The target was a DUF1187 domain-containing protein, or possibly one domain of it: MGTMKMAKKYQITAEVKKGDQEWASVALNRDSPMTEESLAKSFATVKKGFGNSKIDVQVRNFECVKV

The starting binder was a nanobody (VHH): QVQLQESGGGLVQAGGSLTLSCAVSGLTLSTAIVGWFRQAPGKEREFVAAIRWSGGDTYYTDSVKGRFTISRDNAKNTVFLQMNSLKPEDTAVYYCAAARDDNIGLAPEESFYSYWGQGTQVTVSS

Computed backbone of the complex, before any changes:
């Protein structure tokens, strides 16, 4: 096991809806801030039997907080 | 050889609490995601929650939001699911699963996970 990363500077919280899945709550810990659009793009993948594909992602209650 | 060992299941009254544990051995967790799924009788297995080991990113299905908390203990290679305010509809076999890929956005996909535990029964009586 490698060295764990140091504590992150930003916490991103949001609810996301990937395609037809129900809404879900996510919390991400990052060294840099992020926008709602960037979050949506980062989640725009589903795993399928032959590989990954892209889907629509909705975001709500987005917050980016320095910690 | 990768092993996932669930524990902490049982019978509890509605409104009660349980903590499930998943001990992971044989897997380097630094680039892994560990998640919990559950399967009630007669239903398809459904995603509950996941944590990215490095950094602690989390993903929760809507039906457990605010009631369940996923966490980890680095020293023990163990992931926990704290379940509060339990309802009869939480009754299910709960499975721990792990993926060597740390893309938290894929956490709800069953096919993302290569390793699965045998499950632990949670029964919530009214």

The site comprised a target strand running from A24 to N29, the helix residue F43, a second strand segment at T45 to K48, and neighbours including K18 and Q21. Binder T58, Y60 and D62 paired backbone to backbone with target A27, S25 and W23, respectively, while the binder's CDR3 loop reached target K18, Q21, T45 and V46. Residues are numbered sequentially along each chain, not by an antibody scheme.

All structures and outcomes came from computational prediction, and none was measured experimentally. Each mutant carried replacements in the binder and was compared with the reference, the best design up to that point.

## Mutant 1: W53V/T58Y/Y59E/S111Y

Binder Y59 lay against target A24, V26 and F43, and T58 paired with target A27. S111 grazed target K47, while W53 had no consistent partner. The mutant ranked far lower than the reference and could not be placed reliably. Putting glutamate into the nonpolar surroundings of Y59 was a plausible cause, although this replacement was not tested alone.

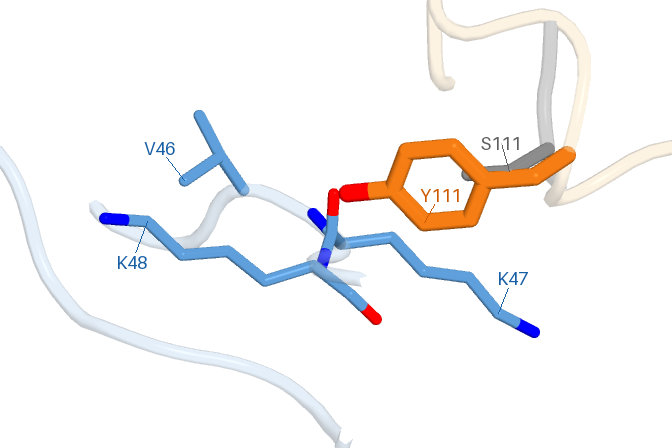
S111Y overlaid on the reference pose near target V46, K47 and K48, with the old side chain in gray, the new in orange and target residues in blue. These views use one predicted model apiece and draw its polar contacts as dashes; the discussion ignores those that don't recur across predictions.

## Mutant 2: T58E/Y59F/E109S/S111G

Positions 58, 59 and 111 changed again, together with E109, which hydrogen-bonded to target Q21 and rested on V46. This combination scored far below the reference, with no dependable binding geometry. Phenylalanine preserved the aromatic ring at 59, but loss of the hydroxyl could not be separated from the other changes.

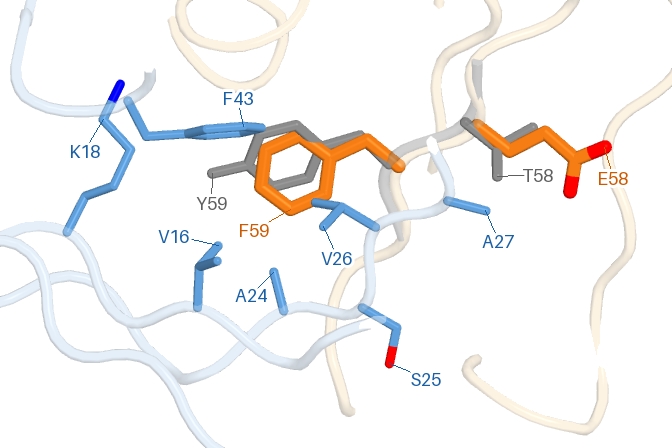
Y59F and T58E overlaid on the reference pose near target A24, V26, A27 and F43.

## Mutant 3: E109D

This replacement shortened the acidic side chain that reached target Q21 and V46. The mutant ranked about level with the reference and was not carried forward. D109 lost both contacts and only brushed target K47, suggesting that neither was essential while the position stayed acidic.

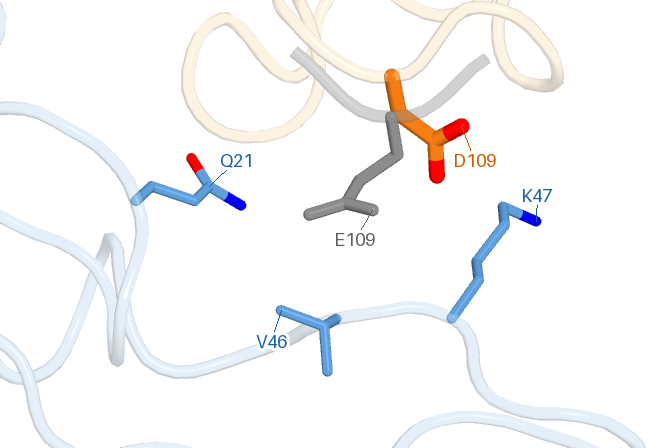
E109D with target Q21, V46 and K47.

## Mutant 4: L106Y

Binder L106, which nestled against target T45 and V46, became tyrosine. The mutant underperformed severely in silico, and its position on the target was uncertain. A surface suited to a branched aliphatic side chain probably accommodated the longer, rigid phenol poorly.

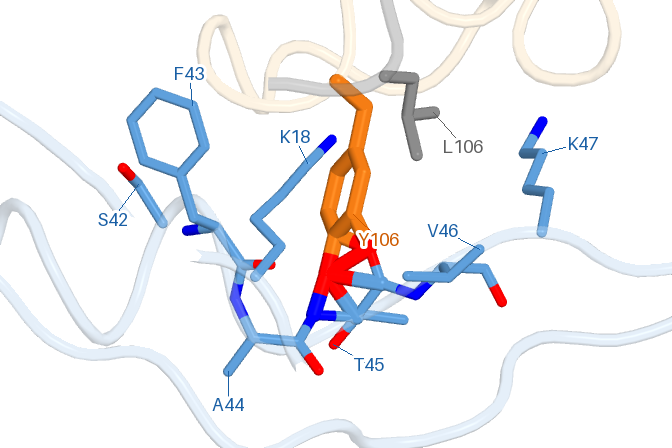
L106Y with target K18 and S42 through K47.

## Mutant 5: E109M

Methionine replaced the glutamate that contacted target Q21 and V46, keeping a similar length without the charge. The result fell far below the reference. M109 merely skimmed target K47, and binder L106 lost its packing against target V46. Since aspartate had been tolerated, the carboxylate appeared to matter more than length, perhaps by helping to position CDR3.

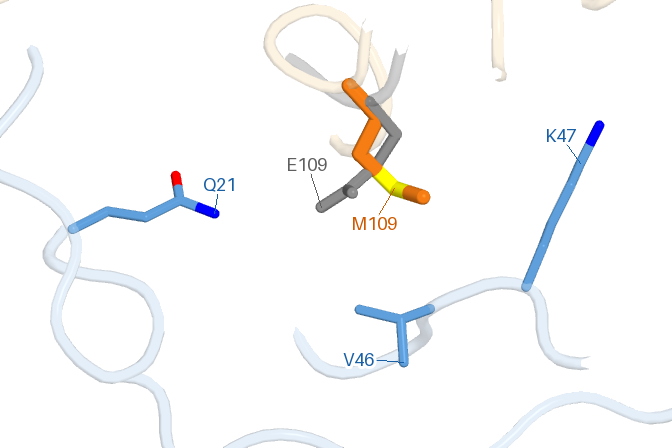
E109M with target Q21, V46 and K47.

## Mutant 6: W53F/G105P/P108R/F112L

The backbone of binder G105 hydrogen-bonded to target K18. P108 and F112 lightly touched target Q21 and K47, respectively, and W53 made no lasting contact. The mutant ranked far lower, and no reliable complex emerged. Adding one proline and removing another may have reshaped CDR3, though no single replacement could be blamed.

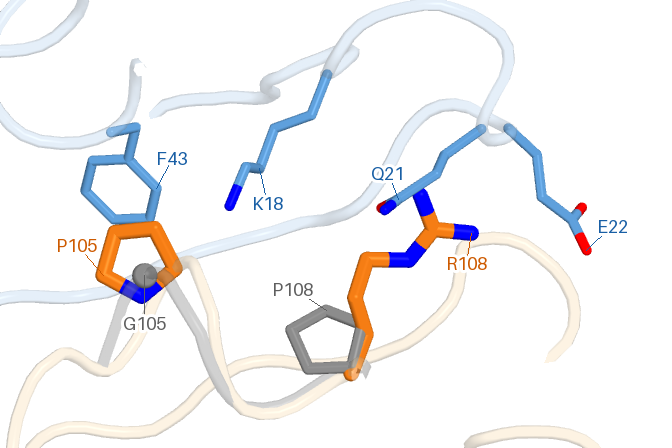
G105P and P108R overlaid on the reference pose near target K18, Q21, E22 and F43.

## Mutant 7: D57Q/T58W/L106W/P108Y

Binder D57 leaned on target L28 and hydrogen-bonded to the N29 backbone. T58, L106 and P108 met target A27, T45 and V46, and marginally Q21, respectively. This mutant also scored far below the reference and lacked a credible placement. Three large aromatic side chains may have crowded the interface, consistent with the L106Y result.

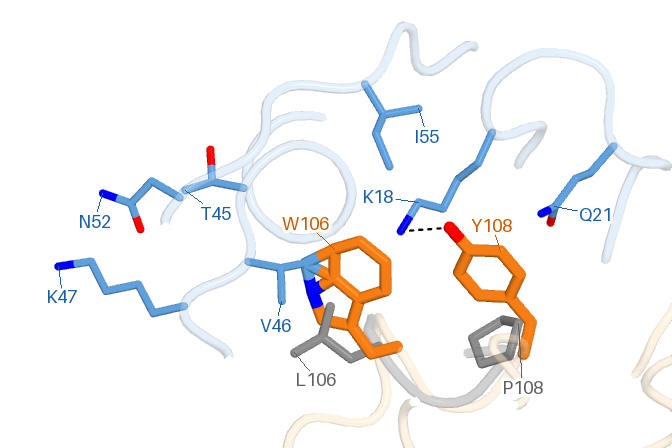
L106W and P108Y with target K18, Q21, T45, V46 and K47.

## Mutant 8: T58P

Proline replaced the threonine whose backbone paired with target A27. A large drop in rank followed, and the binding mode was unresolved. Proline has no amide hydrogen and restricts backbone rotation, so it probably disturbed the pairing of the two strands.

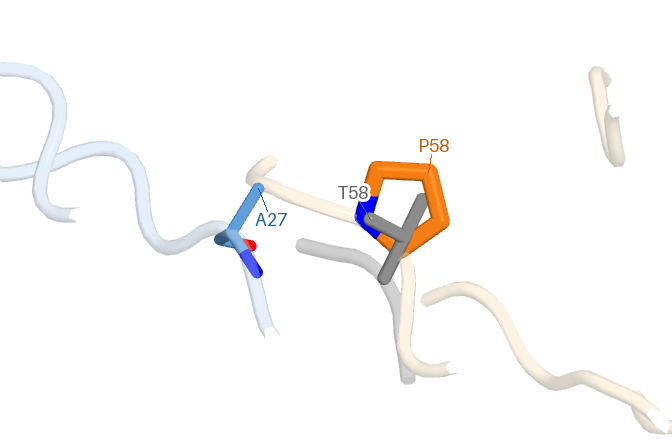
T58P overlaid on the reference pose beside target A27.

## Mutant 9: V34I/G105A/E109D/S111D

Binder V34, in CDR1, had no stable target contact. G105 bonded through its backbone to target K18, E109 engaged target Q21 and V46, and S111 grazed target K47. The mutant outperformed the reference in silico and took its place, carrying all four replacements forward.

A105 kept the K18 bond and added packing against target F43. D109 bonded to Q21 without packing on V46, D111 remained peripheral, and I34 gained no partner. The new methyl group against an aromatic ring offered a plausible explanation, but its contribution was not isolated.

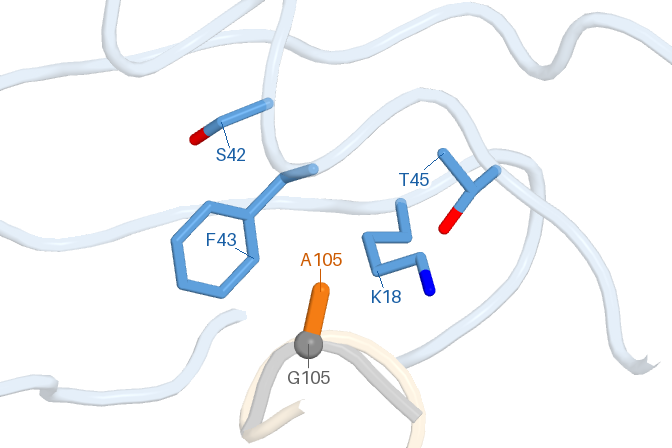
G105A with target K18, S42, F43 and T45.

## Mutant 10: I104R

Binder I104 made only glancing contact with target L28 and F43. With arginine there, the design ranked far lower than the new reference and had no trustworthy pose. Such light contacts hardly explained the loss, but a long cation may have been unsuitable between nonpolar residues and target lysines K47 and K48.

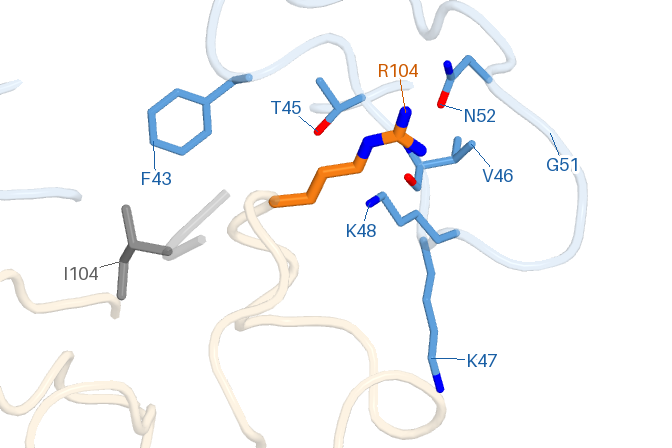
I104R overlaid on the reference pose near target F43, T45, V46, K47 and K48.

## Mutant 11: D57S

Serine replaced the aspartate that touched target L28 and bonded to the N29 backbone. The mutant scored below the reference. S57 retained both interactions, so the contacts did not account for the decline, although a carboxylate may accept a backbone hydrogen bond more effectively than a hydroxyl.

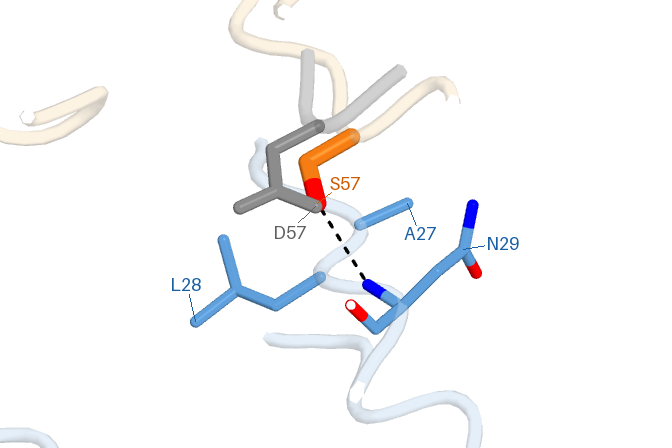
D57S with target A27, L28 and N29.

## Mutant 12: R52L/D57E/T58A/F112E

Binder D57 and T58 ran along target A27 to N29, F112 brushed target K47, and R52 had no persistent partner. The mutant underperformed by a wide margin in silico, leaving its contacts undefined. A longer acid at 57 and a poorer strand former at 58 might have loosened the pairing, but the other replacements remained possible causes.

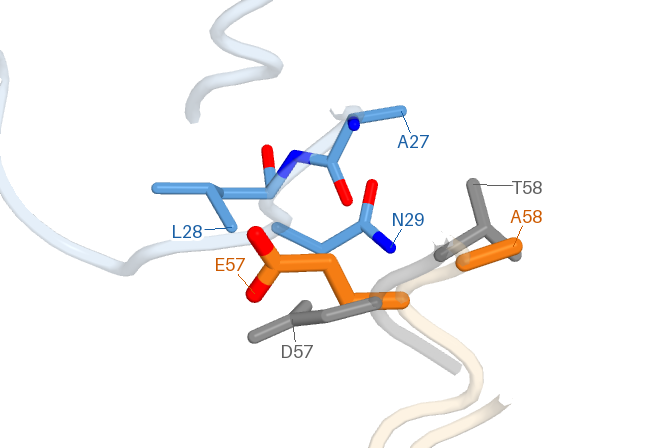
D57E and T58A overlaid on the reference pose near target A27, L28 and N29.

## Mutant 13: A105P/A107S/D111G/F112Y

Binder A105 contacted target K18 and F43, D111 and F112 skirted target K47, and A107 had no regular contact. The combination ranked far lower and yielded no convincing complex. It shared proline at 105 with mutant 6, suggesting a backbone constraint there without establishing one.

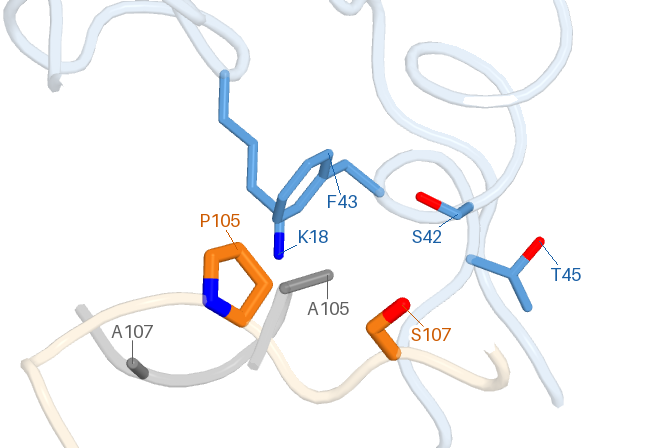
A105P and A107S with target K18, S42, F43 and T45.

## Mutant 14: T58W

Binder T58, the backbone partner of target A27, became tryptophan with no accompanying change. The mutant scored far below the reference and could not be positioned with confidence. Tryptophan retains its amide hydrogen, so backbone chemistry alone did not explain this. Together with T58P, the result suggested that the position needed both a regular strand backbone and a compact side chain.

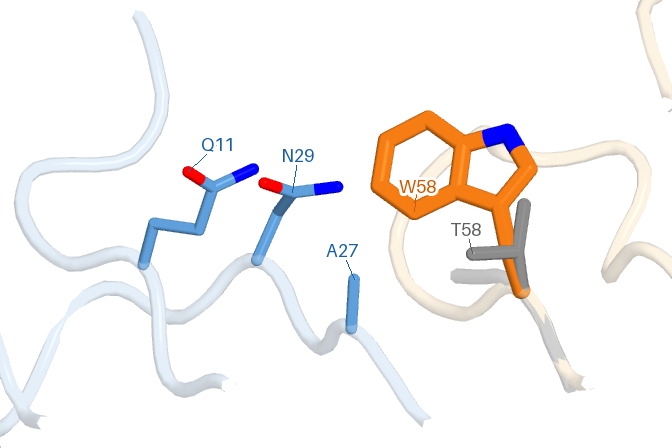
T58W overlaid on the reference pose near target Q11, A27 and N29.

## Mutant 15: P108T

Threonine replaced binder P108, which scarcely reached target Q21. The mutant ranked higher and became the reference.

T108 hydrogen-bonded to Q21, while binder D109 gained a salt bridge to target K18 and packing against V46. Elsewhere, binder K65 lost its salt bridge to target E15, and binder D62 came close to that like charge. The new hydroxyl and a freer backbone probably let CDR3 settle more closely, outweighing those costs.

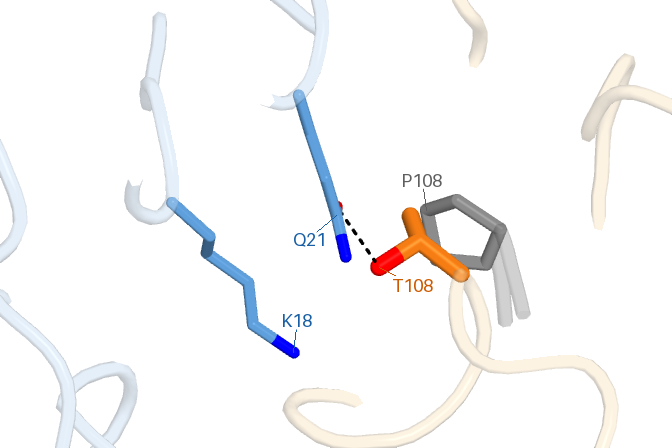
P108T with target K18 and Q21.

## Mutant 16: G55A/G56H/A105V/L106Y

Binder G55 bonded through its backbone to target N29, which G56 grazed. A105 contacted target K18 and F43, and L106 now lay across target T45, V46 and K47. The mutant fell far below the reference.

A55 and H56 had no stable contacts, V105 instead paired with and packed against target A27, and Y106 only brushed target S25 and V26. CDR3 had thus moved to the strand previously held by CDR2. Extra bulk at 105 and 106 may have displaced it, although losing the glycines could also have contributed.

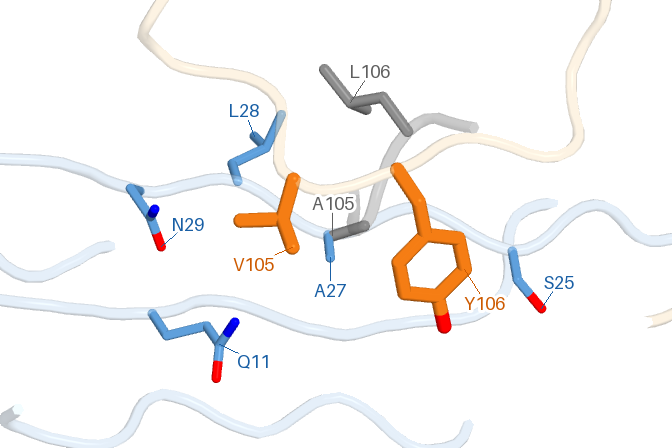
L106Y and A105V near target S25, A27, L28 and N29, with the reference binder overlaid on the mutant pose.

## Mutant 17: D57S/T58I/D111K/F112V

In the reference, binder D111 packed against target K47 and K48 and bonded to the G49 backbone. D57 and T58 held target A27 to N29, and F112 lightly touched K47. The mutant underperformed heavily in silico, with no reliable placement. D57S had already been unfavorable alone, and a lysine beside two target lysines plausibly added repulsion.

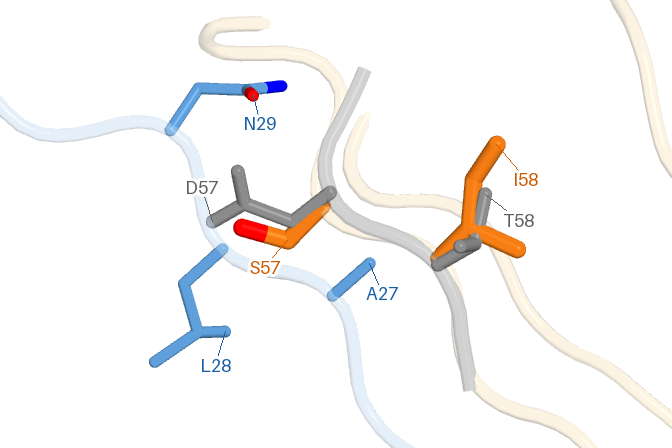
D57S and T58I overlaid on the reference pose near target A27, L28 and N29.

## The resulting design

The best design was mutant 15, which carried V34I/G105A/P108T/E109D/S111D and ranked far higher than the starting nanobody, with a confidently predicted interface: QVQLQESGGGLVQAGGSLTLSCAVSGLTLSTAIIGWFRQAPGKEREFVAAIRWSGGDTYYTDSVKGRFTISRDNAKNTVFLQMNSLKPEDTAVYYCAAARDDNIALATDEDFYSYWGQGTQVTVSS

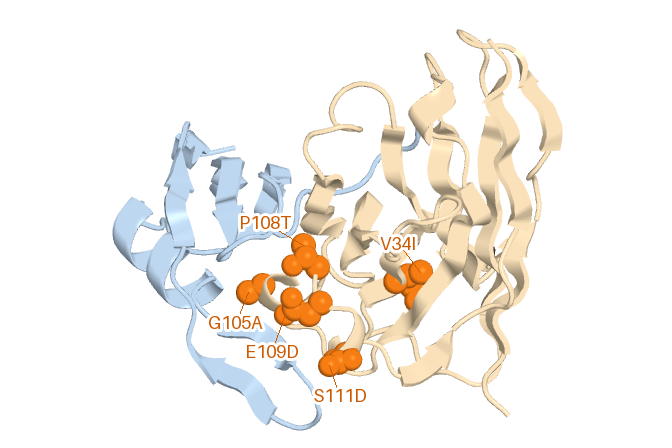
The final complex, with the target in pale blue, the binder in pale orange and side chains that differ from the start as orange spheres.

The predictions favored a binder that held this target in two ways. The first was backbone pairing of binder positions 58, 60 and 62 with target A27, S25 and W23. It was supported by a compact threonine at 58, aspartate rather than serine at 57, and tyrosine at 59 against target V16, A24, V26 and F43.

The second was a closely fitted CDR3. The favored loop offered a small alanine at 105 to target F43, leucine at 106 to target T45 through K47, and a hydrogen-bonding threonine at 108 to target Q21. Acids at 109 and 111 faced target K18 and the K47 and K48 pair, respectively, although the replacements at 105 and 111 were only assessed in combination.

Single replacements argued against proline or tryptophan at 58, arginine at 104, tyrosine at 106 and methionine at 109. Combined mutants more tentatively disfavored an acid at 59, proline at 105 and a positive charge at 111. Overall, predicted binding was best with the paired strand left intact and modestly sized CDR3 side chains matched to the target's nonpolar patches, Q21 and lysines.